Client: The site on my target, an IrrE N-terminal-like domain-containing protein from Bacillaceae, mixes greasy strand residues with charges of both signs, beside a histidine-rich helix. How can an antibody Fv suit them all?

The target is: MRFPYYTTTILEDLITQWYKRHKFTDPDDLNVYTIGSESQIFVTCRPTQASYMRVGKFQEIVLDSRLPYIHQREQFFHELCHALRHAGRQSFMPYSFYELQERDARHFTLYASLPTHMINDYNLSNPAIIDQLSHDFMIPRKVCIERLEKIKSRIVPSDKSNLINLRKEG

The starting Fv is: VH: QVQLVESGGGVVQPGRSLRLSCAASGFTFSENNMHWVRQTTGKGLEWVAIIIRFKNIKYYADSVKGRLTISRDNSKNTLYLQMNSLRVEDTALYYCARTLITGSYQGQALDIWGQGTMVTVSS VL: DIQMTQSPSTLSASVGDRVTITCRASQSIIDDLAWYQQKPGKAPNLLIYKASSLHSGVPSRFSGSGSGTEFTLTISSLQPDDFATYYCQQDRDLITFGQGTRVEIK

Modelled complex:
Amino acid sequence: MRFPYYTTTILEDLITQWYKRHKFTDPDDLNVYTIGSESQIFVTCRPTQASYMRVGKFQEIVLDSRLPYIHQREQFFHELCHALRHAGRQSFMPYSFYELQERDARHFTLYASLPTHMINDYNLSNPAIIDQLSHDFMIPRKVCIERLEKIKSRIVPSDKSNLINLRKEG
Amino acid sequence: QVQLVESGGGVVQPGRSLRLSCAASGFTFSENNMHWVRQTTGKGLEWVAIIIRFKNIKYYADSVKGRLTISRDNSKNTLYLQMNSLRVEDTALYYCARTLITGSYQGQALDIWGQGTMVTVSS
Amino acid sequence: DIQMTQSPSTLSASVGDRVTITCRASQSIIDDLAWYQQKPGKAPNLLIYKASSLHSGVPSRFSGSGSGTEFTLTISSLQPDDFATYYCQQDRDLITFGQGTRVEIK
């Protein structure tokens, strides 16, 4: 990402810290089964509505096998938010995820599926950027659009001429 | 119609065994976590065990570990509780119950219960 | 192991009364709480799940509130059908029930 005036949210920073601790640095590292195994969460694919379930130490994310994989990946990051909310003081996950609320699940999905430290390497002014992100991250176009709109809305204008120039640079 | 029906209860002496059954109908049994819960006048409701829908994952209350075994046969839509080395304190009305599945809910609230089968352990 | 304590153990009330039952957890369960109603000779019926969500078919005079360690079931105007025993249940760490609260006719 080449927006030097973008200020990340606290949740984005927590996700980045978590991913870097596990050496997830490229889109190909965001394998749902790898993330699951690193988090002690079973990930299964069945012809049923996506869900998260826990009993004792057992945790499971079920992905809907009736949907294309790209939509299953969106489902995974949504259900992962619920898993982190229940993780509490697990040594793998930061304690601050314990306080995630249900309303945070959509924001978590955007930030975890399209993490700041990975998208920093992209030219976000490229006219094909949505297709490029959707292809590389295997995430639906609507999620990519929402992510970029959130980034644009948080650019702090320290100089309005610089902000305009950033939007026009390809 | 969604229904659970327990059977196999009875009067037995301490140290003996019983096998309880729970017949399920009216829903997709294989997609539900299933529980045994027991009830006495002295202790009220006491959770006994859960079997997760992938039949090899089970958890038990500490009071029954090593003596009671939960199992399921998805081809027969039947849940089981094998009860070994029974003690007087195992005397209770035994219910089977299923976990609620609704929307984004992820907990283990129990929306359908059977009417129970009575187990009496006495000399 | 998370202990669940209900208060009161027994409550006498009249039709039309507002009834409040409290459930306390020995450690935070966030909102992982359910409430059940049980009438004599019958199986328990689910009233409330996830602390405050009303189960399908349950009358709107029932409501749940609370989070963390303290939870409340409220019946806004007690009806004859509501004389029963009420149990809370946590599912944060396995499953445990409260000891029950019996609501009797005054």

Consultant: The structures and effects here are computed predictions for the interface, not measurements. I number each chain sequentially, with HC for heavy and LC for light. HC CDR-H2 initially covers target M53, V55, F58 and E60, while CDR-H3 and LC CDR-L3 reach the helix.

Client: What about HC Q106I? The glutamine rests against target Y52 and H82.

Consultant: Predicted affinity rises, and this mutant becomes the parent sequence. Isoleucine lies against target Y52 and H86, and a nonpolar side chain probably suits those rings. The gain comes even though HC E31 loses its salt bridge to target R46 and LC R92 loses some contact with target H86.

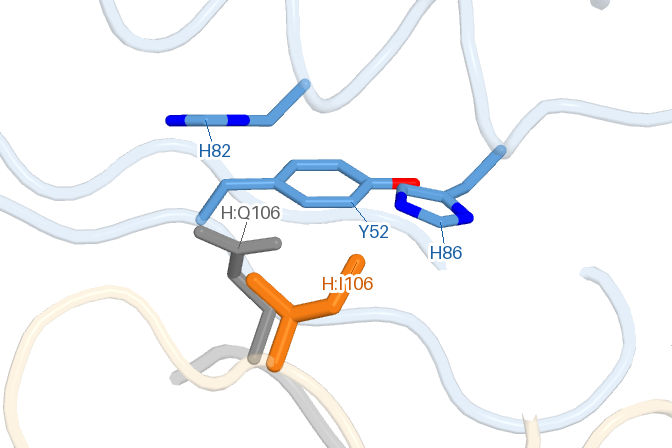
HC Q106I near target Y52, H82 and H86, with the old side chain gray, the new one orange and target residues blue. These views use one predicted model apiece and draw its polar contacts as dashes; the description keeps to bonds found in a majority of the models.

Client: And HC N32Y, where the asparagine has no steady target contact?

Consultant: Predicted binding is essentially unchanged, so the parent sequence stays. Tyrosine finds no partner either, although HC I57 picks up target F42.

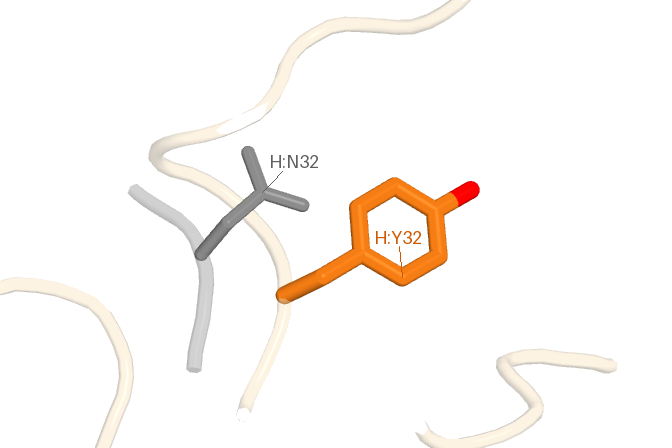
HC N32Y, with no target residue close enough to draw.

Client: LC D31 also lacks a stable contact. What does D31N do?

Consultant: It is predicted to be harmless, but is not kept. Asparagine stays out of contact too, so this charge seems to matter little.

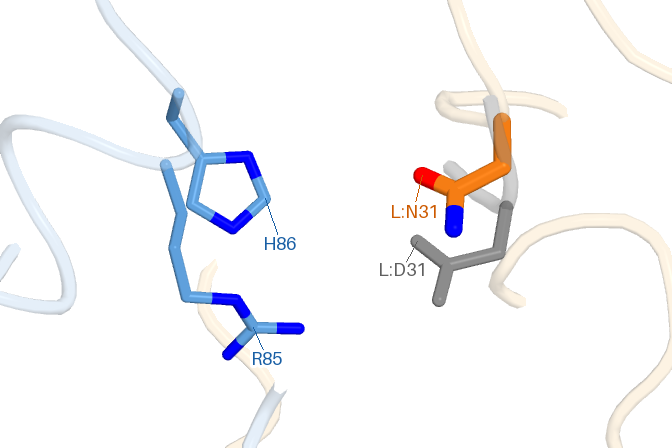
LC D31N with target R85 and H86.

Client: HC Y59 lies against target V55 and F58. What happens with Y59D?

Consultant: That is a large predicted loss, with no reliable model of the complex. Aspartate probably strips away aromatic cover and puts a charge beside a greasy patch.

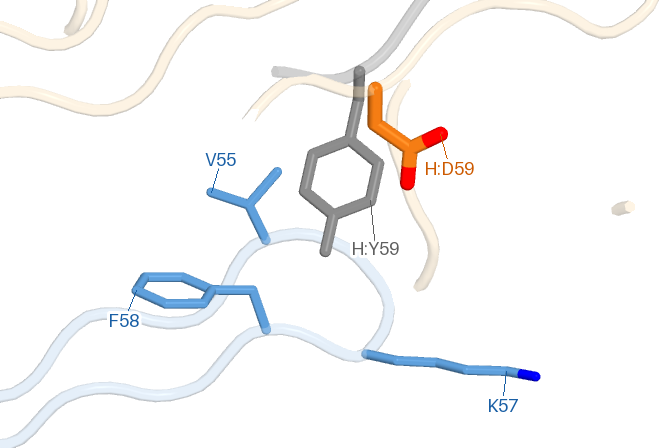
HC Y59D with target V55, K57 and F58.

Client: Suppose we pair HC F54V with LC R92E. The phenylalanine leans on target R46, and the arginine makes backbone hydrogen bonds with target R54 and H86, close to the former's positive charge.

Consultant: The pair is predicted to weaken binding and is dropped. No dependable pose emerges. Valine may be too short to cover target R46, but I cannot separate the replacements.

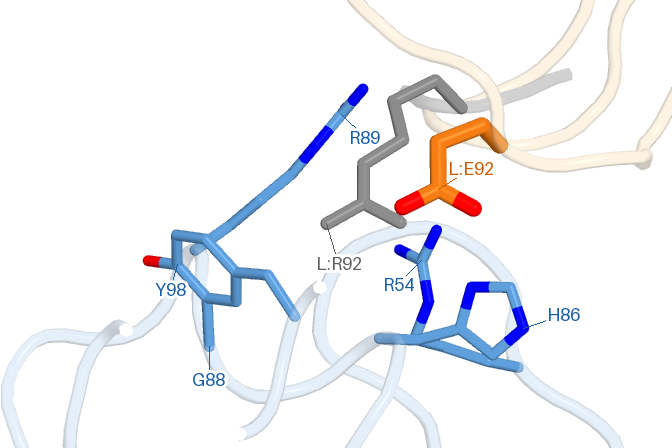
LC R92E with target R54, H86 and R89.

Client: How about HC F54R with HC S104H? Again the phenylalanine leans on target R46, while the serine only grazes target E102.

Consultant: Predicted binding is stronger, and both enter the parent sequence. Arginine still lies along target R46 and forms a salt bridge with target E60, which may outweigh the like-charge repulsion. Histidine brushes target Q49 and E79, and HC E31 regains its salt bridge. Either replacement could be responsible.

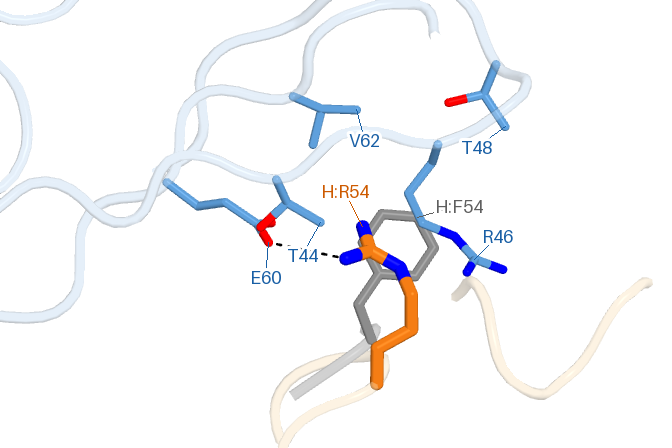
HC F54R with target T44, R46 and E60.

Client: Take HC K55F with LC I30M. The lysine contacts target F42 and F58, and the isoleucine touches nothing consistently.

Consultant: Together they bring a predicted gain and are carried forward. Phenylalanine meets target F42, F58 and E60, methionine has no steady contact, and HC H104 gains a hydrogen bond to target Q49. A ring among aromatic neighbours is the likelier explanation, though this mutant does not isolate it.

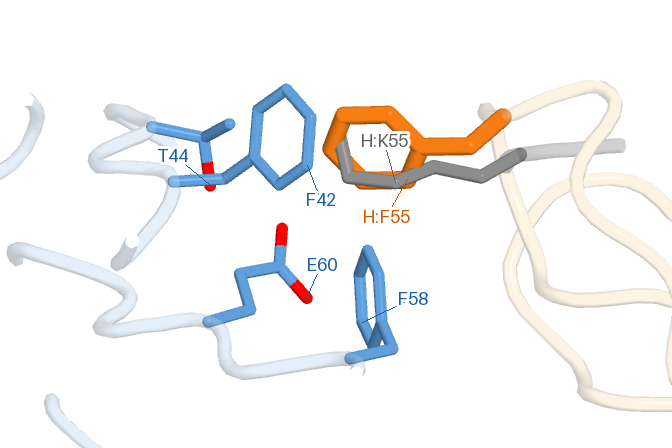
HC K55F with target F42, F58 and E60.

Client: What if that unengaged methionine changes, as LC M30R?

Consultant: Predicted affinity holds level, and methionine stays. Arginine hydrogen-bonds to target R85 and Y98, using backbone atoms, and rests against the tyrosine. These contacts do not explain the lack of benefit.

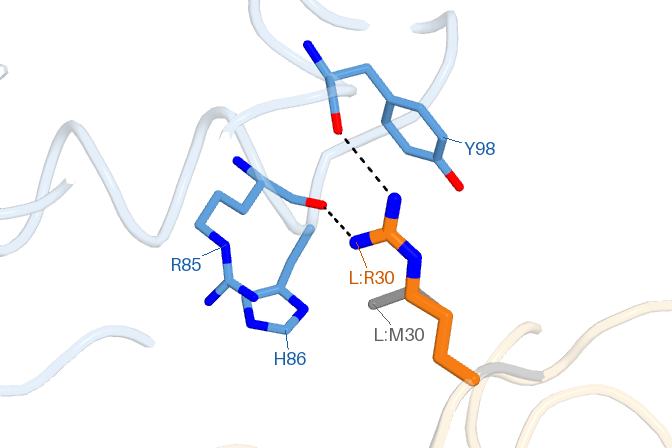
LC M30R with target R85, H86 and Y98, the old binder laid onto the new pose.

Client: HC R53 touches target M53 and forms a salt bridge with target E60. How does R53P fare?

Consultant: Predicted affinity falls, so arginine remains. Proline makes no steady contact, and the neighbours rearrange, with HC F55 leaving target E60 and touching target T44. The missing salt bridge probably matters, and proline may also constrain the loop.

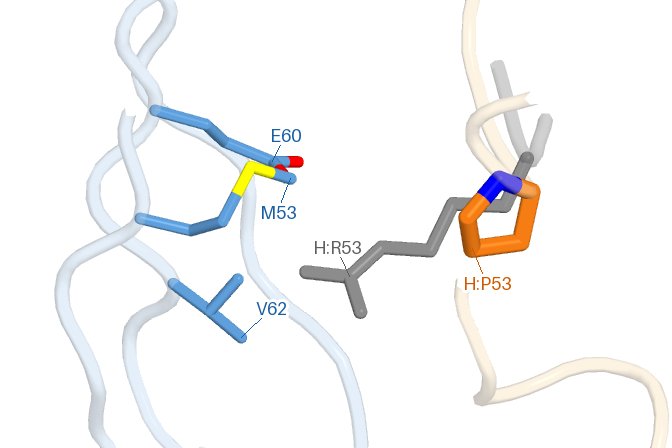
HC R53P with target M53, E60 and V62.

Client: And HC R53N with HC Y59I? The arginine has those same partners, and the tyrosine covers target V55 and F58 while hydrogen-bonding to the latter's backbone.

Consultant: Predicted binding is far weaker, and no trustworthy pose remains. Asparagine lacks the charge, and isoleucine lacks the ring and hydroxyl. Both positions already look sensitive, so both may contribute.

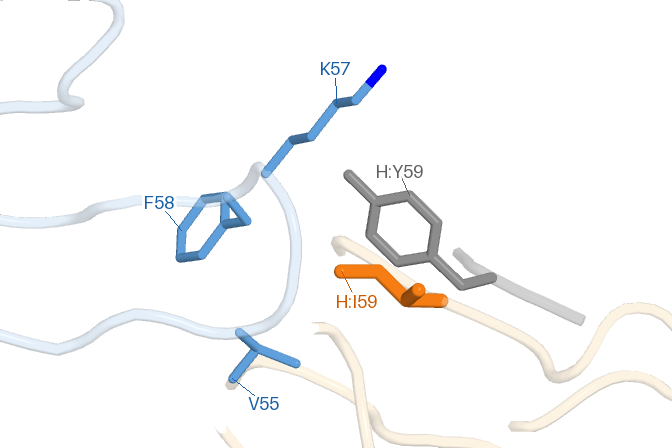
HC Y59I with target V55, K57 and F58.

Client: What about HC F55I, where the ring meets target F42, F58 and E60?

Consultant: It is predicted to be harmful, and phenylalanine stays. Isoleucine keeps both aromatic partners but misses target E60. This suggests that the broad ring offers more than greasiness alone.

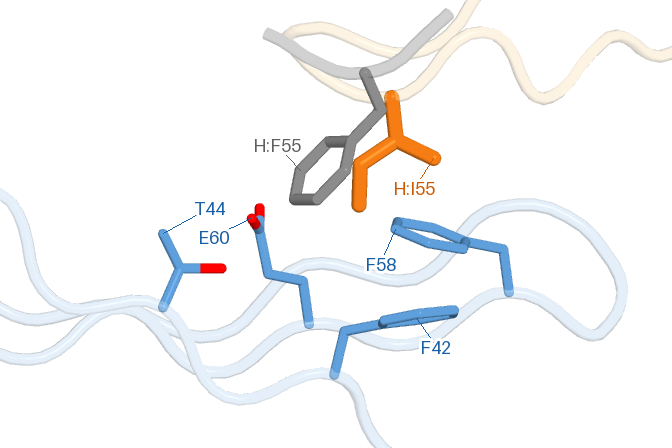
HC F55I with target F42, F58 and E60.

Client: Consider HC I52V with HC R54V. The isoleucine sits on target V55 and F58, and the arginine runs along target R46 and pairs with E60.

Consultant: The predicted loss is large, and the complex cannot be placed with confidence. Trimmed packing and a missing salt bridge are both plausible causes. Both mutants with valine at HC 54 lose ground, though each carries another replacement.

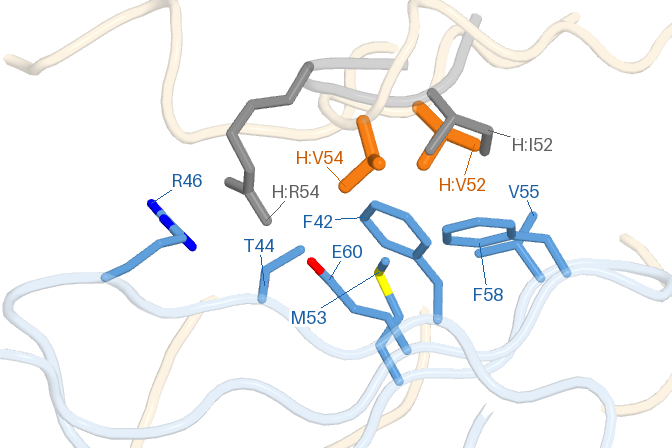
HC R54V and I52V with target R46, V55, F58 and E60.

Client: HC Y105 has no steady partner. What does Y105R do?

Consultant: It is predicted to strengthen binding and joins the parent sequence. Arginine rests against target H86. HC N33 now meets target M53, and HC Y59 adds target G56 and a hydrogen bond to the V55 backbone, while HC I106 loses its packing on target Y52. The benefit may come from this reseating as much as from the new contact.

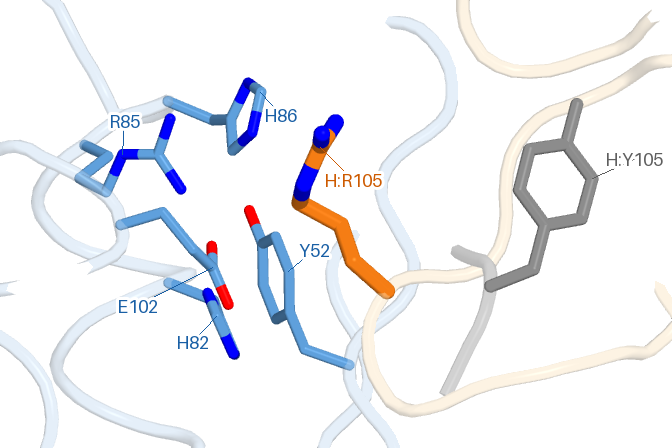
HC Y105R with target H82, H86 and E102, the old binder laid onto the new pose.

Client: Then HC I57V with HC R105T? The isoleucine touches target F42 and F58, and the arginine touches target H86.

Consultant: The pair is predicted to be neutral and is not adopted. Valine keeps only target F58, while threonine still reaches target H86. A positive charge at HC 105 therefore seems dispensable.

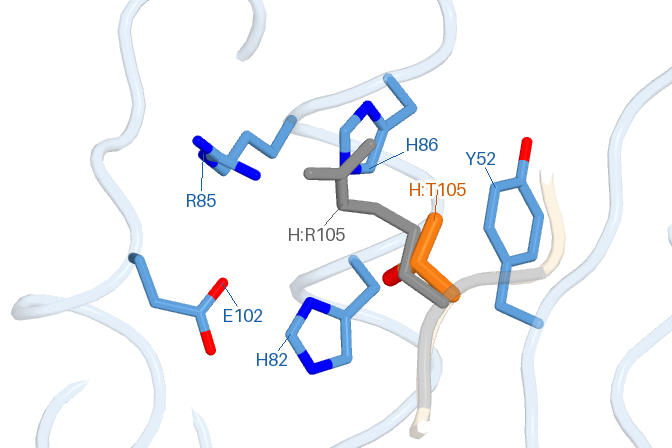
HC R105T with target H82, H86 and E102.

Client: What of LC D32Y with LC R92E? The aspartate skims target H86. The arginine hydrogen-bonds to that histidine and, through backbone, to the like-charged target R54.

Consultant: Predicted binding is about the same, so the parent sequence stands. Tyrosine also just skims the histidine. Glutamate keeps both hydrogen bonds and adds salt bridges to target R54 and R89, perhaps offset by the cost of shedding water. This tolerance hints that HC F54V drives the earlier predicted loss, though the backgrounds differ.

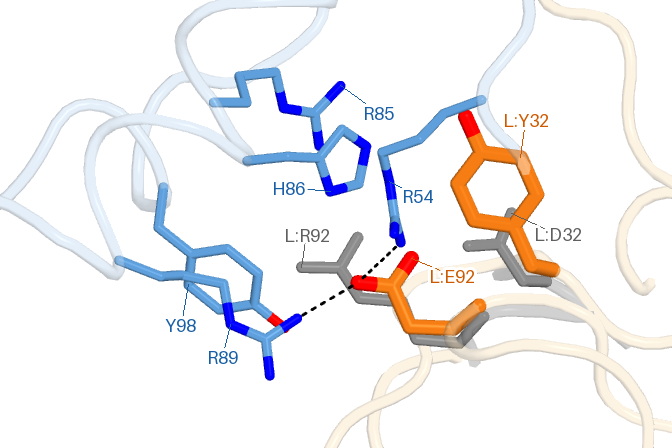
LC R92E and D32Y with target R54, H86 and R89.

Client: And HC N33R with HC I50W? The asparagine contacts target M53, and the isoleucine contacts target V55.

Consultant: Predicted affinity falls sharply, leaving no credible pose, and neither is kept. Both side chains grow considerably, so crowding against the strand is plausible, but either could be the cause.

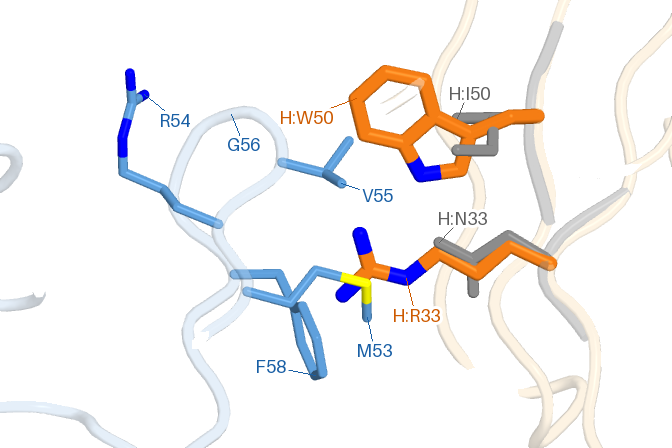
HC N33R and I50W with target M53 and V55, the mutant laid onto the earlier design's pose.

Client: Which design comes out best overall?

Consultant: The one with HC F54R, K55F, S104H, Y105R and Q106I, plus LC I30M: VH: QVQLVESGGGVVQPGRSLRLSCAASGFTFSENNMHWVRQTTGKGLEWVAIIIRRFNIKYYADSVKGRLTISRDNSKNTLYLQMNSLRVEDTALYYCARTLITGHRIGQALDIWGQGTMVTVSS VL: DIQMTQSPSTLSASVGDRVTITCRASQSIMDDLAWYQQKPGKAPNLLIYKASSLHSGVPSRFSGSGSGTEFTLTISSLQPDDFATYYCQQDRDLITFGQGTRVEIK

Its predicted binding is far stronger than at the start, with moderate confidence in the interface. In this model, HC H104 and I106 make backbone hydrogen bonds with target Y52, HC H104 also bonds to target E79, and LC M30 reaches target H86.

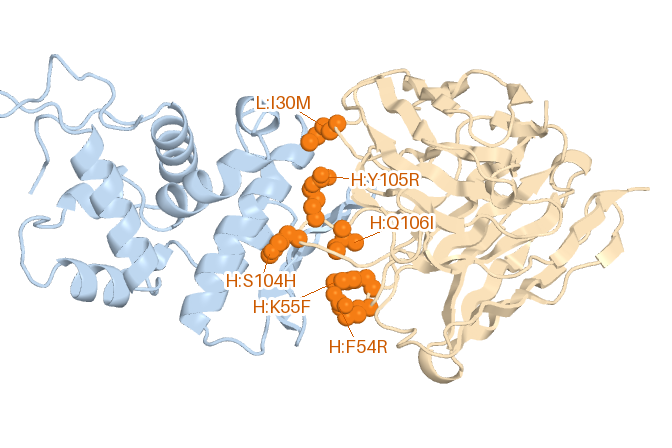
The whole final complex, with the target pale blue, the binder pale orange and changed side chains as orange spheres.

Client: So what does this target want?

Consultant: The predictions favor nonpolar cover for target F42, V55 and F58, with aromatic rings at HC 55 and 59 and isoleucines at HC 50 and 52. They favor arginines at HC 53 and 54 facing target E60. In CDR-H3, they favor isoleucine at HC 106 and a residue at HC 105 that reaches target H86, charged or not. They disfavor aspartate at HC 59, proline at HC 53, isoleucine at HC 55, shrinking HC 52 and 54 together, and enlarging HC 33 and 50 together. Extra polar contacts from LC bring no clear predicted gain.